# Tuning a minibinder against a Pseudomonas FimD/PapC domain

The surface this binder covers is a patch of beta strands and neighboring loops on a FimD/PapC C-terminal domain-containing protein from Pseudomonas. It offers aromatic and aliphatic side chains, some exposed backbone and a pair of glutamates. The binder, 83 residues long, meets it mainly with its second and third helices.

Target sequence: MVIIRLANRDAPPFAATVQNSRGQETGIVGEEGQVYLSGMQSGERMSLHWDGKARCDFTVPDPISTDGQQLELLCQPLATDSDAA

Starting binder: SRIRKARRILKKLKKKVEKKLKKIVSKKEVRKIMRKEVDKLIDKLIKFVENNPDAFKDAKEMEEFLIDFWEKFEKRLLKKAKN

Predicted structure:
């Protein structure tokens, strides 16, 4: 299970979407920052979107932790969109 | 197809939540705004299913995911509607 937190440690909005580095929407945020993701690749940069804009990004760890552990990732604000809050 | 099944499931869930909204929200314009949020979620879920063909082993797993996610959304939507 993957948990995403924003830079201020808040959970992202429910139903925010995750895009991979190719712009494909491969994830969706549930409750408490829990993210439904498929196809994560080690070291891949992914972005979190809500209100029609990319808001922050995170990098998939290399290697990816497995086996029932909660993977918690910090989503860093994008410089070009940091004022969109 | 799996996408068509997902759309059918979400259409049924949409009808149920709209019935609940009609009982709670008397103002038609407010109901329209909330229906748009419902439609936005449906689009996001369909895109997720489209873009993650290997996320679910079968259509039953997909249905369980959609219902579970929808229940969480519905709870939030109805709480907003009561305020």
């Amino acid at each position: 299970m993957v948990i995403i937190r924003l830079a201020n440690r808040d959970a992202p909005p429910f139903a925010a979407t995750v895009q991979n580095s190719r712009g494909q929407e491969t994830g969706i945020v549930g409750e408490e920052g829990q993210v439904y993701l498929s196809g994560m690749q080690s070291g891949e940069r992914m972005s979190l979107h809500w209100d029609g804009k990319a808001r922050c990004d995170f990098t998939v760890p290399d290697p990816i932790s497995t086996d029932g552990q909660q993977l918690e990732l910090l989503c860093q604000p994008l410089a070009t969109d940091s004022d969109a809050a | 197809s799996r996408i068509r099944k997902a759309r059918r499931i979400l259409k049924k869930l949409k009808k149920k939540v709209e019935k609940k909204l009609k009982k709670i929200v008397s103002k038609k314009e407010v109901r329209k705004i909330m229906r748009k949020e419902v439609d936005k979620l449906i689009d996001k879920l369909i895109k997720f299913v489209e873009n993650n063909p290997d996320a679910f082993k079968d259509a039953k797993e997909m249905e369980e995911f959609l219902i579970d996610f929808w229940e969480k959304f519905e709870k939030r939507l109805l709480k907003k509607a009561k305020n």

Every structure and outcome here is a computed prediction, and none has been measured in the lab. Each trial mutates the baseline, meaning the best design so far, and is judged against it.

## Trial 1: Phe73 to Val

The binder's Phe73, on helix 3, rests against target Phe14. What's the likely effect of Phe73 to Val?

Result: Likely a large loss in binding. The model no longer places the binder with confidence, so there are no new contacts to read. Valine may be too short to replace the ring.

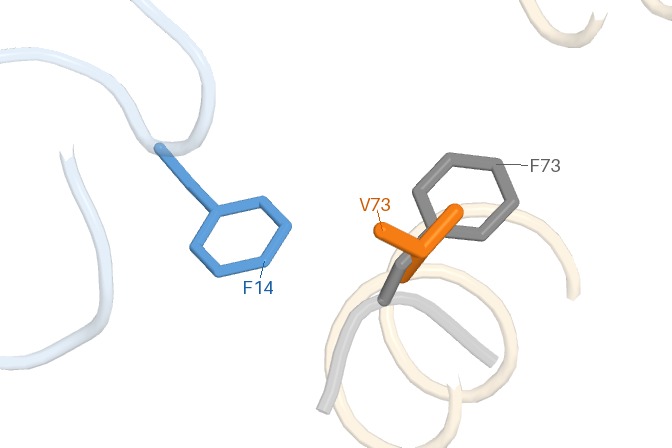
Phe73 to Val near target Phe14, with the old side chain in gray, the new one in orange and the target in blue. In every panel, a dashed line is a polar contact in that particular model; the text goes by what most predictions agree on, which may be fewer bonds.

## Trial 2: Phe65 to Leu

Also on helix 3, Phe65 packs against target Tyr36. Is predicted binding up, down or flat after Phe65 to Leu?

Result: Down. Leucine still reaches Tyr36, and binder Asn52 gains a hydrogen bond to target Ser38. A flat ring probably suits the tyrosine better than a branched chain does.

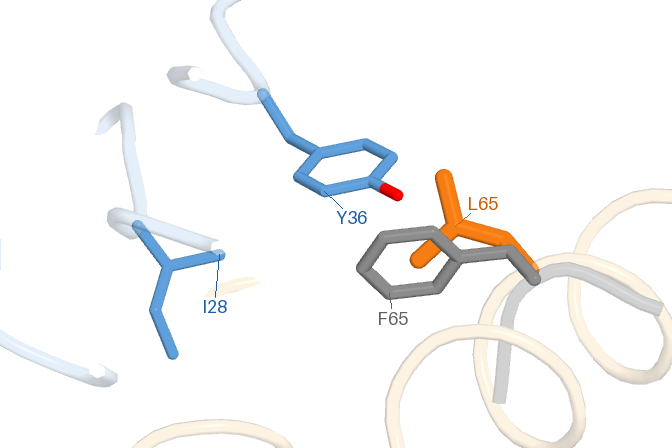
Phe65 to Leu, with target Ile28 and Tyr36.

## Trial 3: Arg31 to Lys

Binder Arg31 sits on helix 2 and has no lasting contact with the target. Does Arg31 to Lys improve predicted binding, or is it a liability?

Result: Neither; it's about neutral. Lysine keeps the charge and also stays clear of the target. The baseline is unchanged.

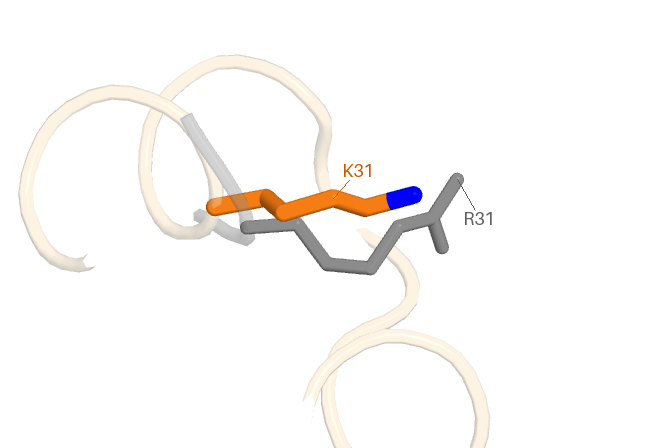
Arg31 to Lys, with no target residue near enough to draw.

## Trial 4: Lys47 to Arg and Lys75 to Arg

Lys47 on helix 2 only grazes target Glu25, while Lys75 on helix 3 has no steady partner. Could changing both to arginine cost the binder some of its grip?

Result: No, the predicted grip tightens, and both mutations enter the baseline. Arg47 packs against Glu25 and forms a salt bridge with it, and Arg75 forms another with target Glu31. Arginine's reach and broad charged tip plausibly suit these carboxylates, though the two mutations' shares can't be separated.

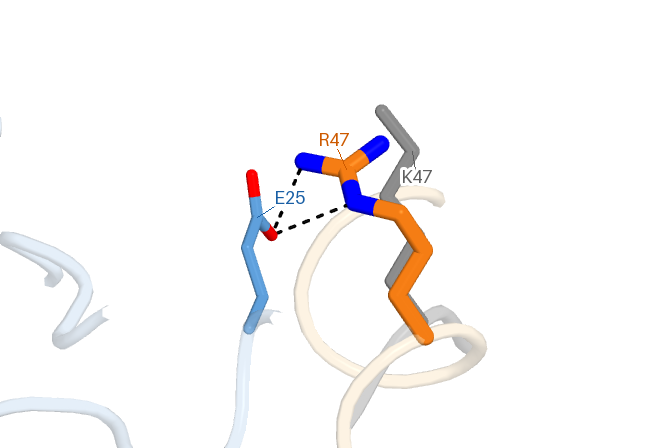
Lys47 to Arg beside target Glu25.

## Trial 5: Phe73 to Ile

Phe73 is one of the binder's contacts with target Phe14. Phe73 to Ile: keep or toss, binding-wise?

Result: Toss; predicted binding worsens. Isoleucine does touch Phe14, and the loss is milder than with valine. Together, the two suggest that hydrophobic bulk helps here and a ring helps more.

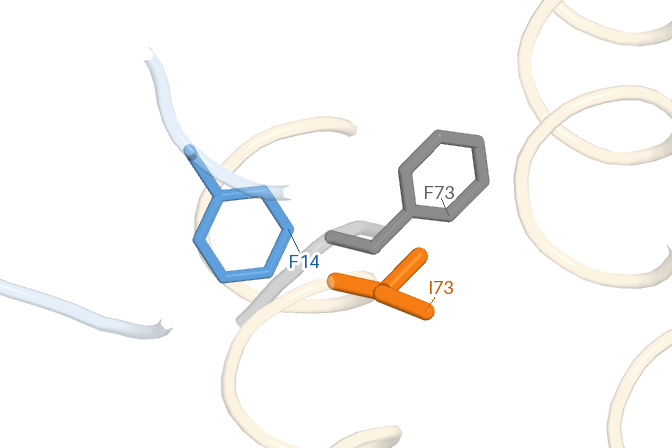
Phe73 to Ile beside target Phe14.

## Trial 6: Asn51 to Lys and Asn52 to Asp

Asn51 ends helix 2, lying against target Glu25 and hydrogen bonding to its backbone. Asn52, in the following loop, touches target Thr26 and Ser38, bonding to the backbone of the first and to the second as well. True or false: Asn51 to Lys with Asn52 to Asp would favor binding.

Result: False; the pair is predicted to disfavor it. Lys51 only brushes the target, and Asp52 keeps just the packing against Ser38. Binder Arg47 also loses its packing on Glu25, with small gains elsewhere. The lost hydrogen bonds are a likely cause: an asparagine amide can donate to a backbone carbonyl, which aspartate cannot.

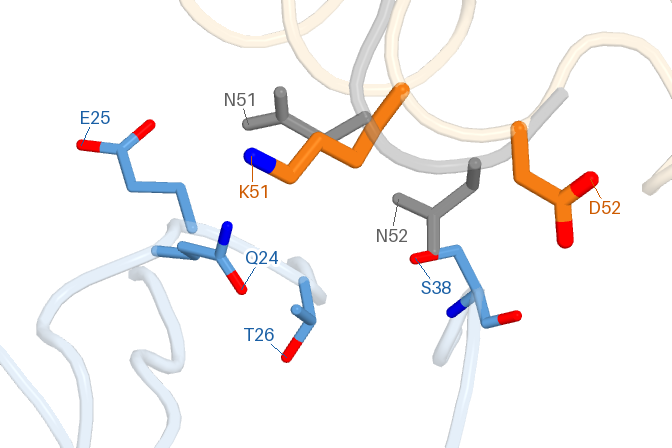
Asn51 to Lys and Asn52 to Asp, with target Gln24, Glu25, Thr26 and Ser38.

## Trial 7: Phe48 to Gly, Phe65 to Tyr and Arg75 to Tyr

Phe48 on helix 2 covers target Thr26, Gly27, Ile28 and Tyr36. Phe65 also meets Tyr36, and Arg75 pairs with target Glu31. What's the likely effect of making them glycine, tyrosine and tyrosine?

Result: Likely a large loss in binding. The binder adopts a different pose, with Tyr65 against target Phe14, Ala15 and Ile28 and bonded to the Val29 backbone. Gly48 hardly reaches the target, and Tyr75 has no stable contact. Stripping a central side chain could explain the shift, but any of the three may contribute.

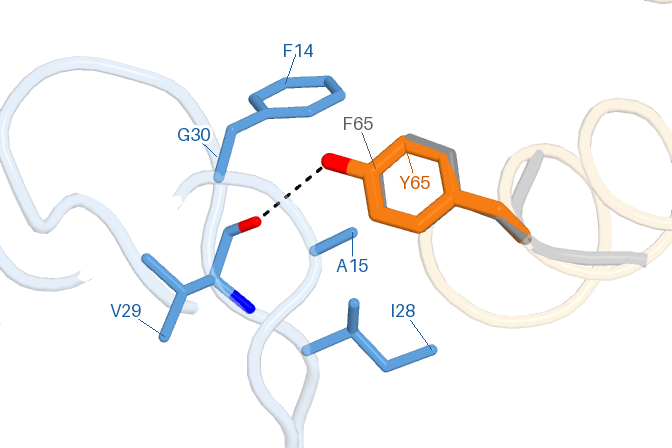
Phe65 to Tyr, with the old binder laid onto the new pose, near target Phe14, Ala15, Ile28, Val29 and Gly30.

## Trial 8: Phe65 to Tyr and Phe69 to Trp

Phe65 leans on target Tyr36. One helical turn along, Phe69 spans target Phe14, Ala15, Ile28, Val29, Gly30 and Tyr36. Up, down or flat: predicted binding after Phe65 to Tyr and Phe69 to Trp?

Result: Down, by a lot. Tyr65 only skims Ile28 and Tyr36, and Trp69 loses Tyr36 while keeping the rest. Binder Phe48 also lets go of Ile28, and the asparagines' contacts rearrange. Two larger rings may crowd a closely fitted center.

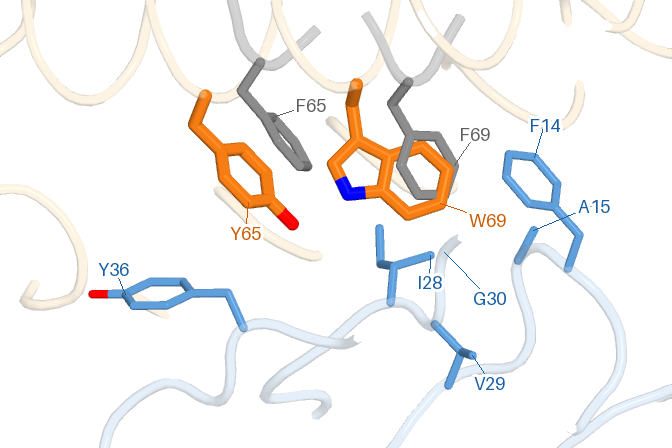
Phe65 to Tyr and Phe69 to Trp, with target Phe14, Ala15, Ile28, Val29, Gly30 and Tyr36.

## Trial 9: Leu41 to Thr and Arg47 to Lys

On helix 2, Leu41 lightly touches target Ala15, and Arg47 holds its salt bridge with target Glu25. Do Leu41 to Thr and Arg47 to Lys improve binding, or are they a liability?

Result: They're a predicted liability. Thr41 has no steady contact, and Lys47 only grazes Glu25. Losing the salt bridge is a plausible cause, though the smaller, more polar threonine may also cost something.

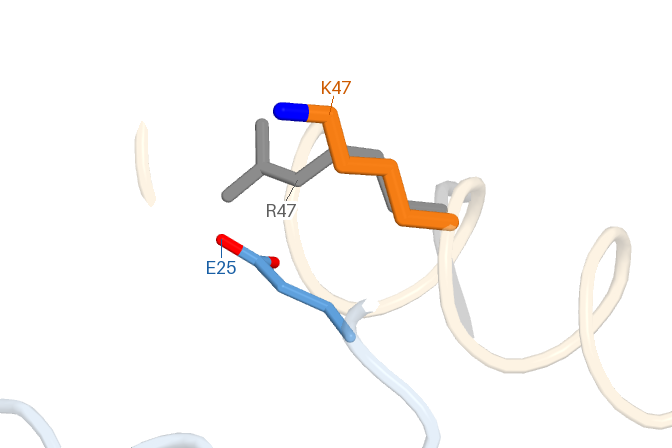
Arg47 to Lys beside target Glu25.

## Trial 10: Phe48 to Leu

Phe48 lies across target Thr26, Gly27 and Ile28 and reaches Tyr36. Could Phe48 to Leu cost the binder some of its grip?

Result: No, the grip is predicted to tighten, and Leu48 joins the baseline. It covers target Glu25 through Ile28, giving up Tyr36. Binder Phe56 and Phe65 both gain contact with target Leu37, while Arg47 and Asn52 shed some packing. Leucine seems large enough to cover the strand yet compact enough to let its neighbors settle in.

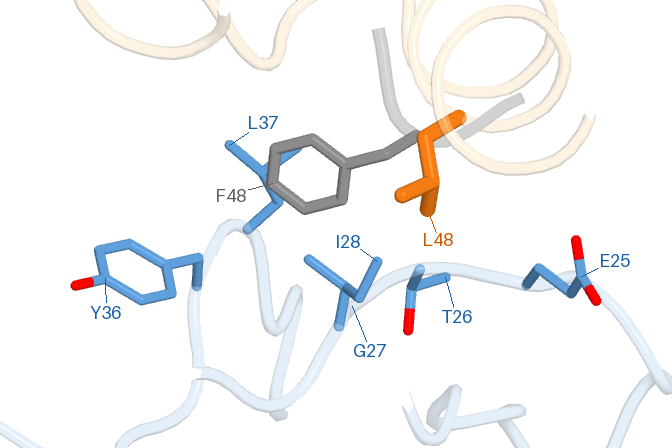
Phe48 to Leu, with target Glu25, Thr26, Gly27, Ile28, Tyr36 and Leu37.

## Trial 11: Arg31 to Lys, Lys40 to Ser and Arg76 to Tyr

Binder Arg31 and Lys40, on helix 2, have no steady target contacts. Arg76, on helix 3, lies against target Phe14. Changing them to lysine, serine and tyrosine: keep or toss?

Result: Keep; predicted binding improves, and all three carry forward. Lys31 and Ser40 remain off the target. Tyr76 packs on Phe14, and binder Lys72 gains contact with target Tyr36. Another ring beside Phe14 is an appealing explanation, and Lys31 was neutral alone, but the roles of Tyr76 and Ser40 aren't separated.

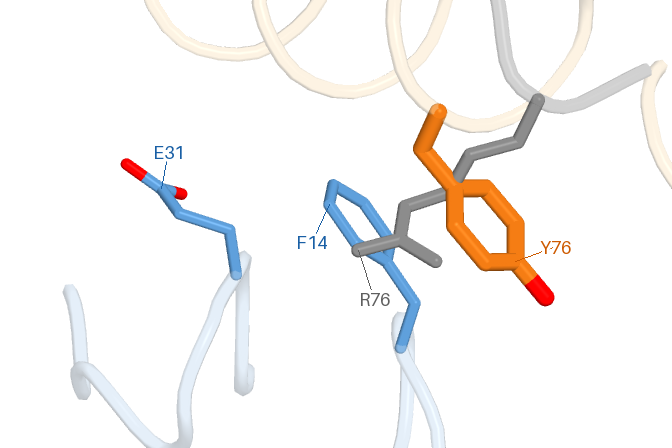
Arg76 to Tyr, with target Phe14 and Glu31.

## Trial 12: Arg47 to Lys and Leu48 to Phe

Arg47 pairs with target Glu25, and Leu48 covers target Glu25 through Ile28. True or false: Arg47 to Lys with Leu48 to Phe would favor binding.

Result: False; the model strongly disfavors it. The salt bridge goes, and Phe48 touches only Thr26 and Gly27. The binder also loses its contacts with target Leu37 and the one between Lys72 and target Tyr36. Small gains at target Ala15 and Ser38 apparently can't compensate.

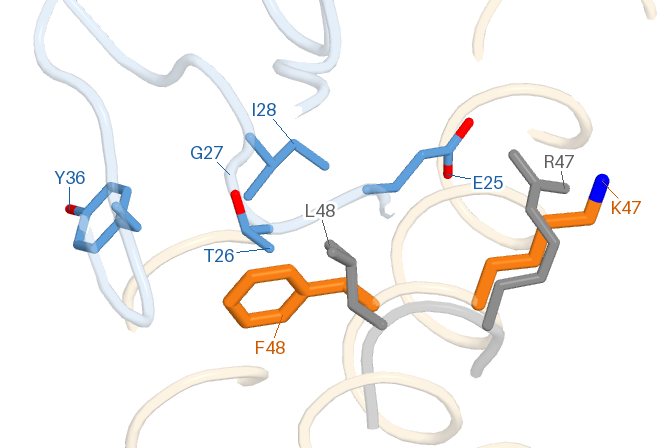
Arg47 to Lys and Leu48 to Phe, with target Glu25, Thr26, Gly27, Ile28 and Tyr36.

## Trial 13: Phe56 to Val, Phe69 to Trp and Phe73 to Met

Phe56, in the loop before helix 3, touches target Leu37. Phe69 fills the middle of the patch, and Phe73 meets target Phe14. What's the likely effect of making them valine, tryptophan and methionine?

Result: Likely a large loss in binding. The model finds no placement it trusts. Reshaping three hydrophobic contacts at once probably spoils the fit, but no single mutation can be blamed.

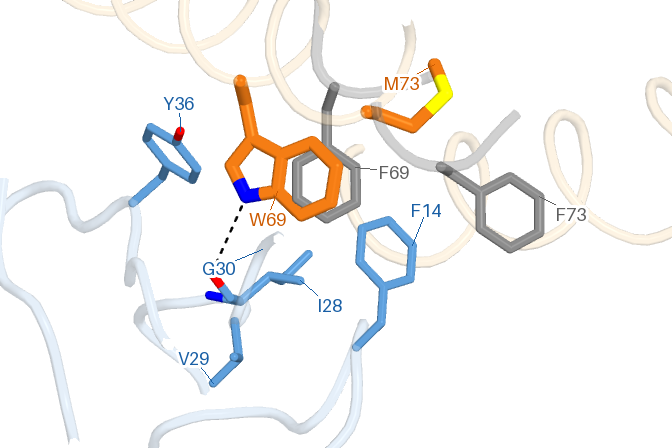
Phe69 to Trp and Phe73 to Met, with target Phe14, Ile28, Val29, Gly30 and Tyr36.

## Trial 14: Lys44 to Met

Lys44 on helix 2 lies along target Thr17 and hydrogen bonds to the backbone of target Ala15. Is predicted binding up, down or flat after Lys44 to Met?

Result: Sharply down. Methionine packs against Ala15, but the hydrogen bond and the Thr17 contact are gone. It has a similar shape without the charged amine, which suggests that lysine's particular tip matters.

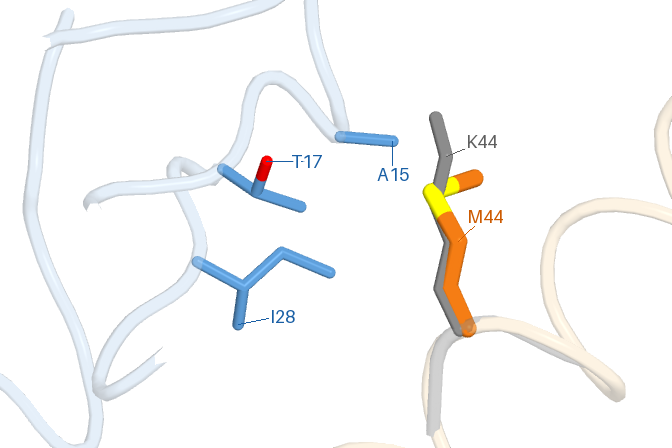
Lys44 to Met, with target Ala15, Thr17 and Ile28.

## Trial 15: Arg47 to Tyr, Phe65 to Trp and Tyr76 to Phe

Arg47 bridges to target Glu25, Phe65 touches target Tyr36 and Leu37, and Tyr76 sits on target Phe14. Does changing them to tyrosine, tryptophan and phenylalanine improve binding, or is it a liability?

Result: It's predicted to be a serious liability. Tyr47 touches Glu25 but cannot form a salt bridge, and Phe76 has no lasting contact. Trp65 adds target Ile28 to its partners. The losses at either end may outweigh that gain, or the bigger ring may itself fit poorly.

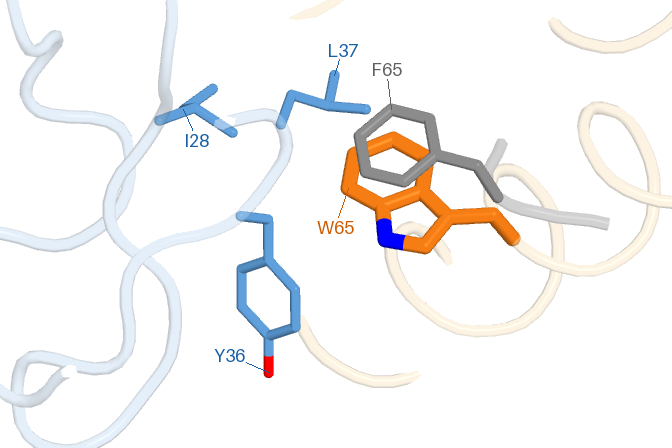
Phe65 to Trp, with target Ile28, Tyr36 and Leu37.

## Trial 16: Leu45 to Phe, Leu48 to Val and Phe69 to Trp

Leu45 on helix 2 just brushes target Ile28, and Leu48 covers target Glu25 through Ile28. Phe69 touches target Phe14, Ile28, Val29, Gly30 and Tyr36. Could swapping in phenylalanine, valine and tryptophan cost the binder some of its grip?

Result: Yes, the predicted grip loosens greatly. Phe45 reaches Ile28 and target Leu37, and binder Leu41 gains target Phe14 and Ala15. However, Val48 trades Ile28 for Leu37, and Trp69 leaves Val29 and Gly30. The added bulk may keep the helices from lying snugly on the strand.

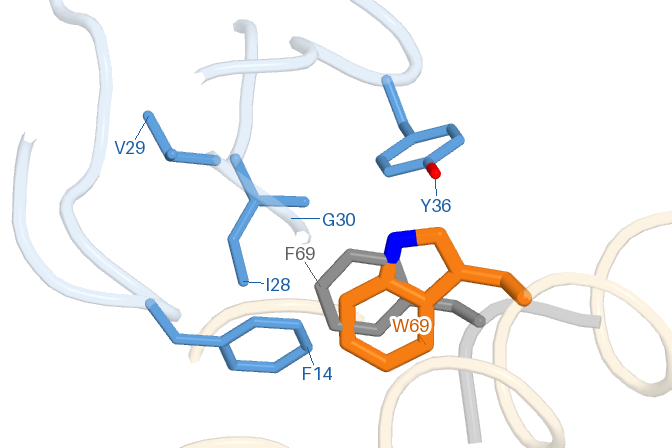
Phe69 to Trp, with target Phe14, Ile28, Val29, Gly30 and Tyr36.

## Trial 17: Lys44 to Arg

Lys44 bonds to the backbone of target Ala15 and packs along target Thr17. Lys44 to Arg: keep or toss?

Result: Toss; predicted binding worsens considerably. Arginine keeps both interactions, so the contacts don't explain the drop. Taken with the methionine result, it suggests that neither similar shape nor the same charge is enough here.

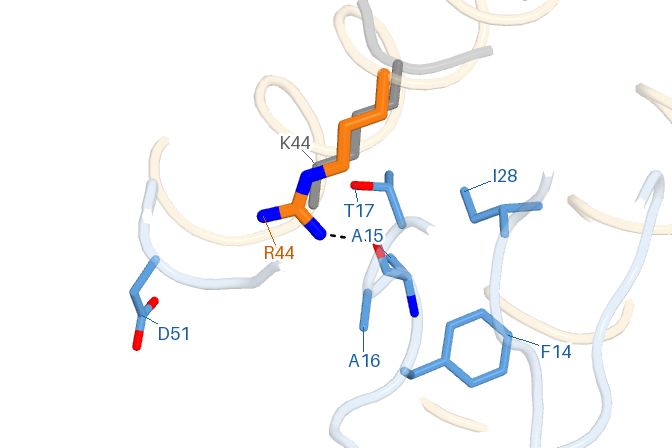
Lys44 to Arg, with nearby target residues including Ala15, Thr17 and Asp51.

## What this target wants

The best design comes from trial 11. It carries Arg31 to Lys, Lys40 to Ser, Lys47 to Arg, Phe48 to Leu, Lys75 to Arg and Arg76 to Tyr. Its modelled interface is confident, and its predicted binding is far better than at the start.

Final binder: SRIRKARRILKKLKKKVEKKLKKIVSKKEVKKIMRKEVDSLIDKLIRLVENNPDAFKDAKEMEEFLIDFWEKFERYLLKKAKN

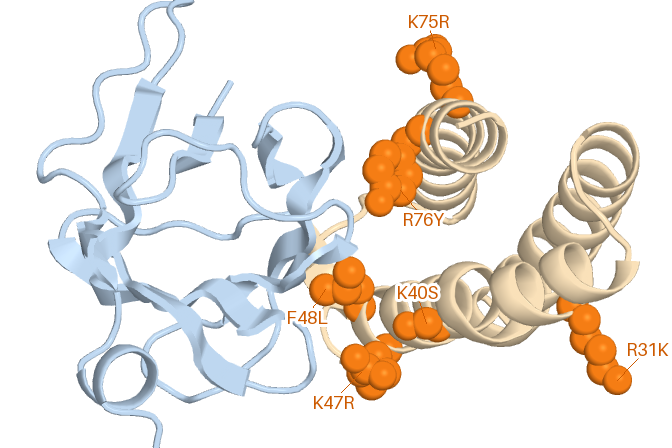
The whole final complex, with the target in pale blue, the binder in pale orange and the side chains that differ from the start as orange spheres.

The predictions favor a hydrophobic center with well-matched side chains. Binder Phe69 lies over target Ile28 through Gly30, with Phe65 against target Tyr36 and Leu37 and Phe56 also on Leu37. Binder Lys72, Phe73 and Tyr76 gather around target Phe14. Along target Glu25 through Ile28, leucine suits binder position 48 better than phenylalanine.

At the edges, they favor specific polar partners: Lys44 for the target's Ala15 backbone, Arg47 for target Glu25, and Asn52 for that glutamate's backbone. Arg75 is retained, but its bridge to target Glu31 is not among the final contacts.

The predictions argue against replacing Lys44, even with arginine, and against trading Phe65 or Phe73 for smaller aliphatic residues. Tryptophan at 65 or 69, tyrosine at 65, glycine or valine at 48 and the replacement of Arg47 or the two asparagines also look worth avoiding, though each was tried only alongside other mutations.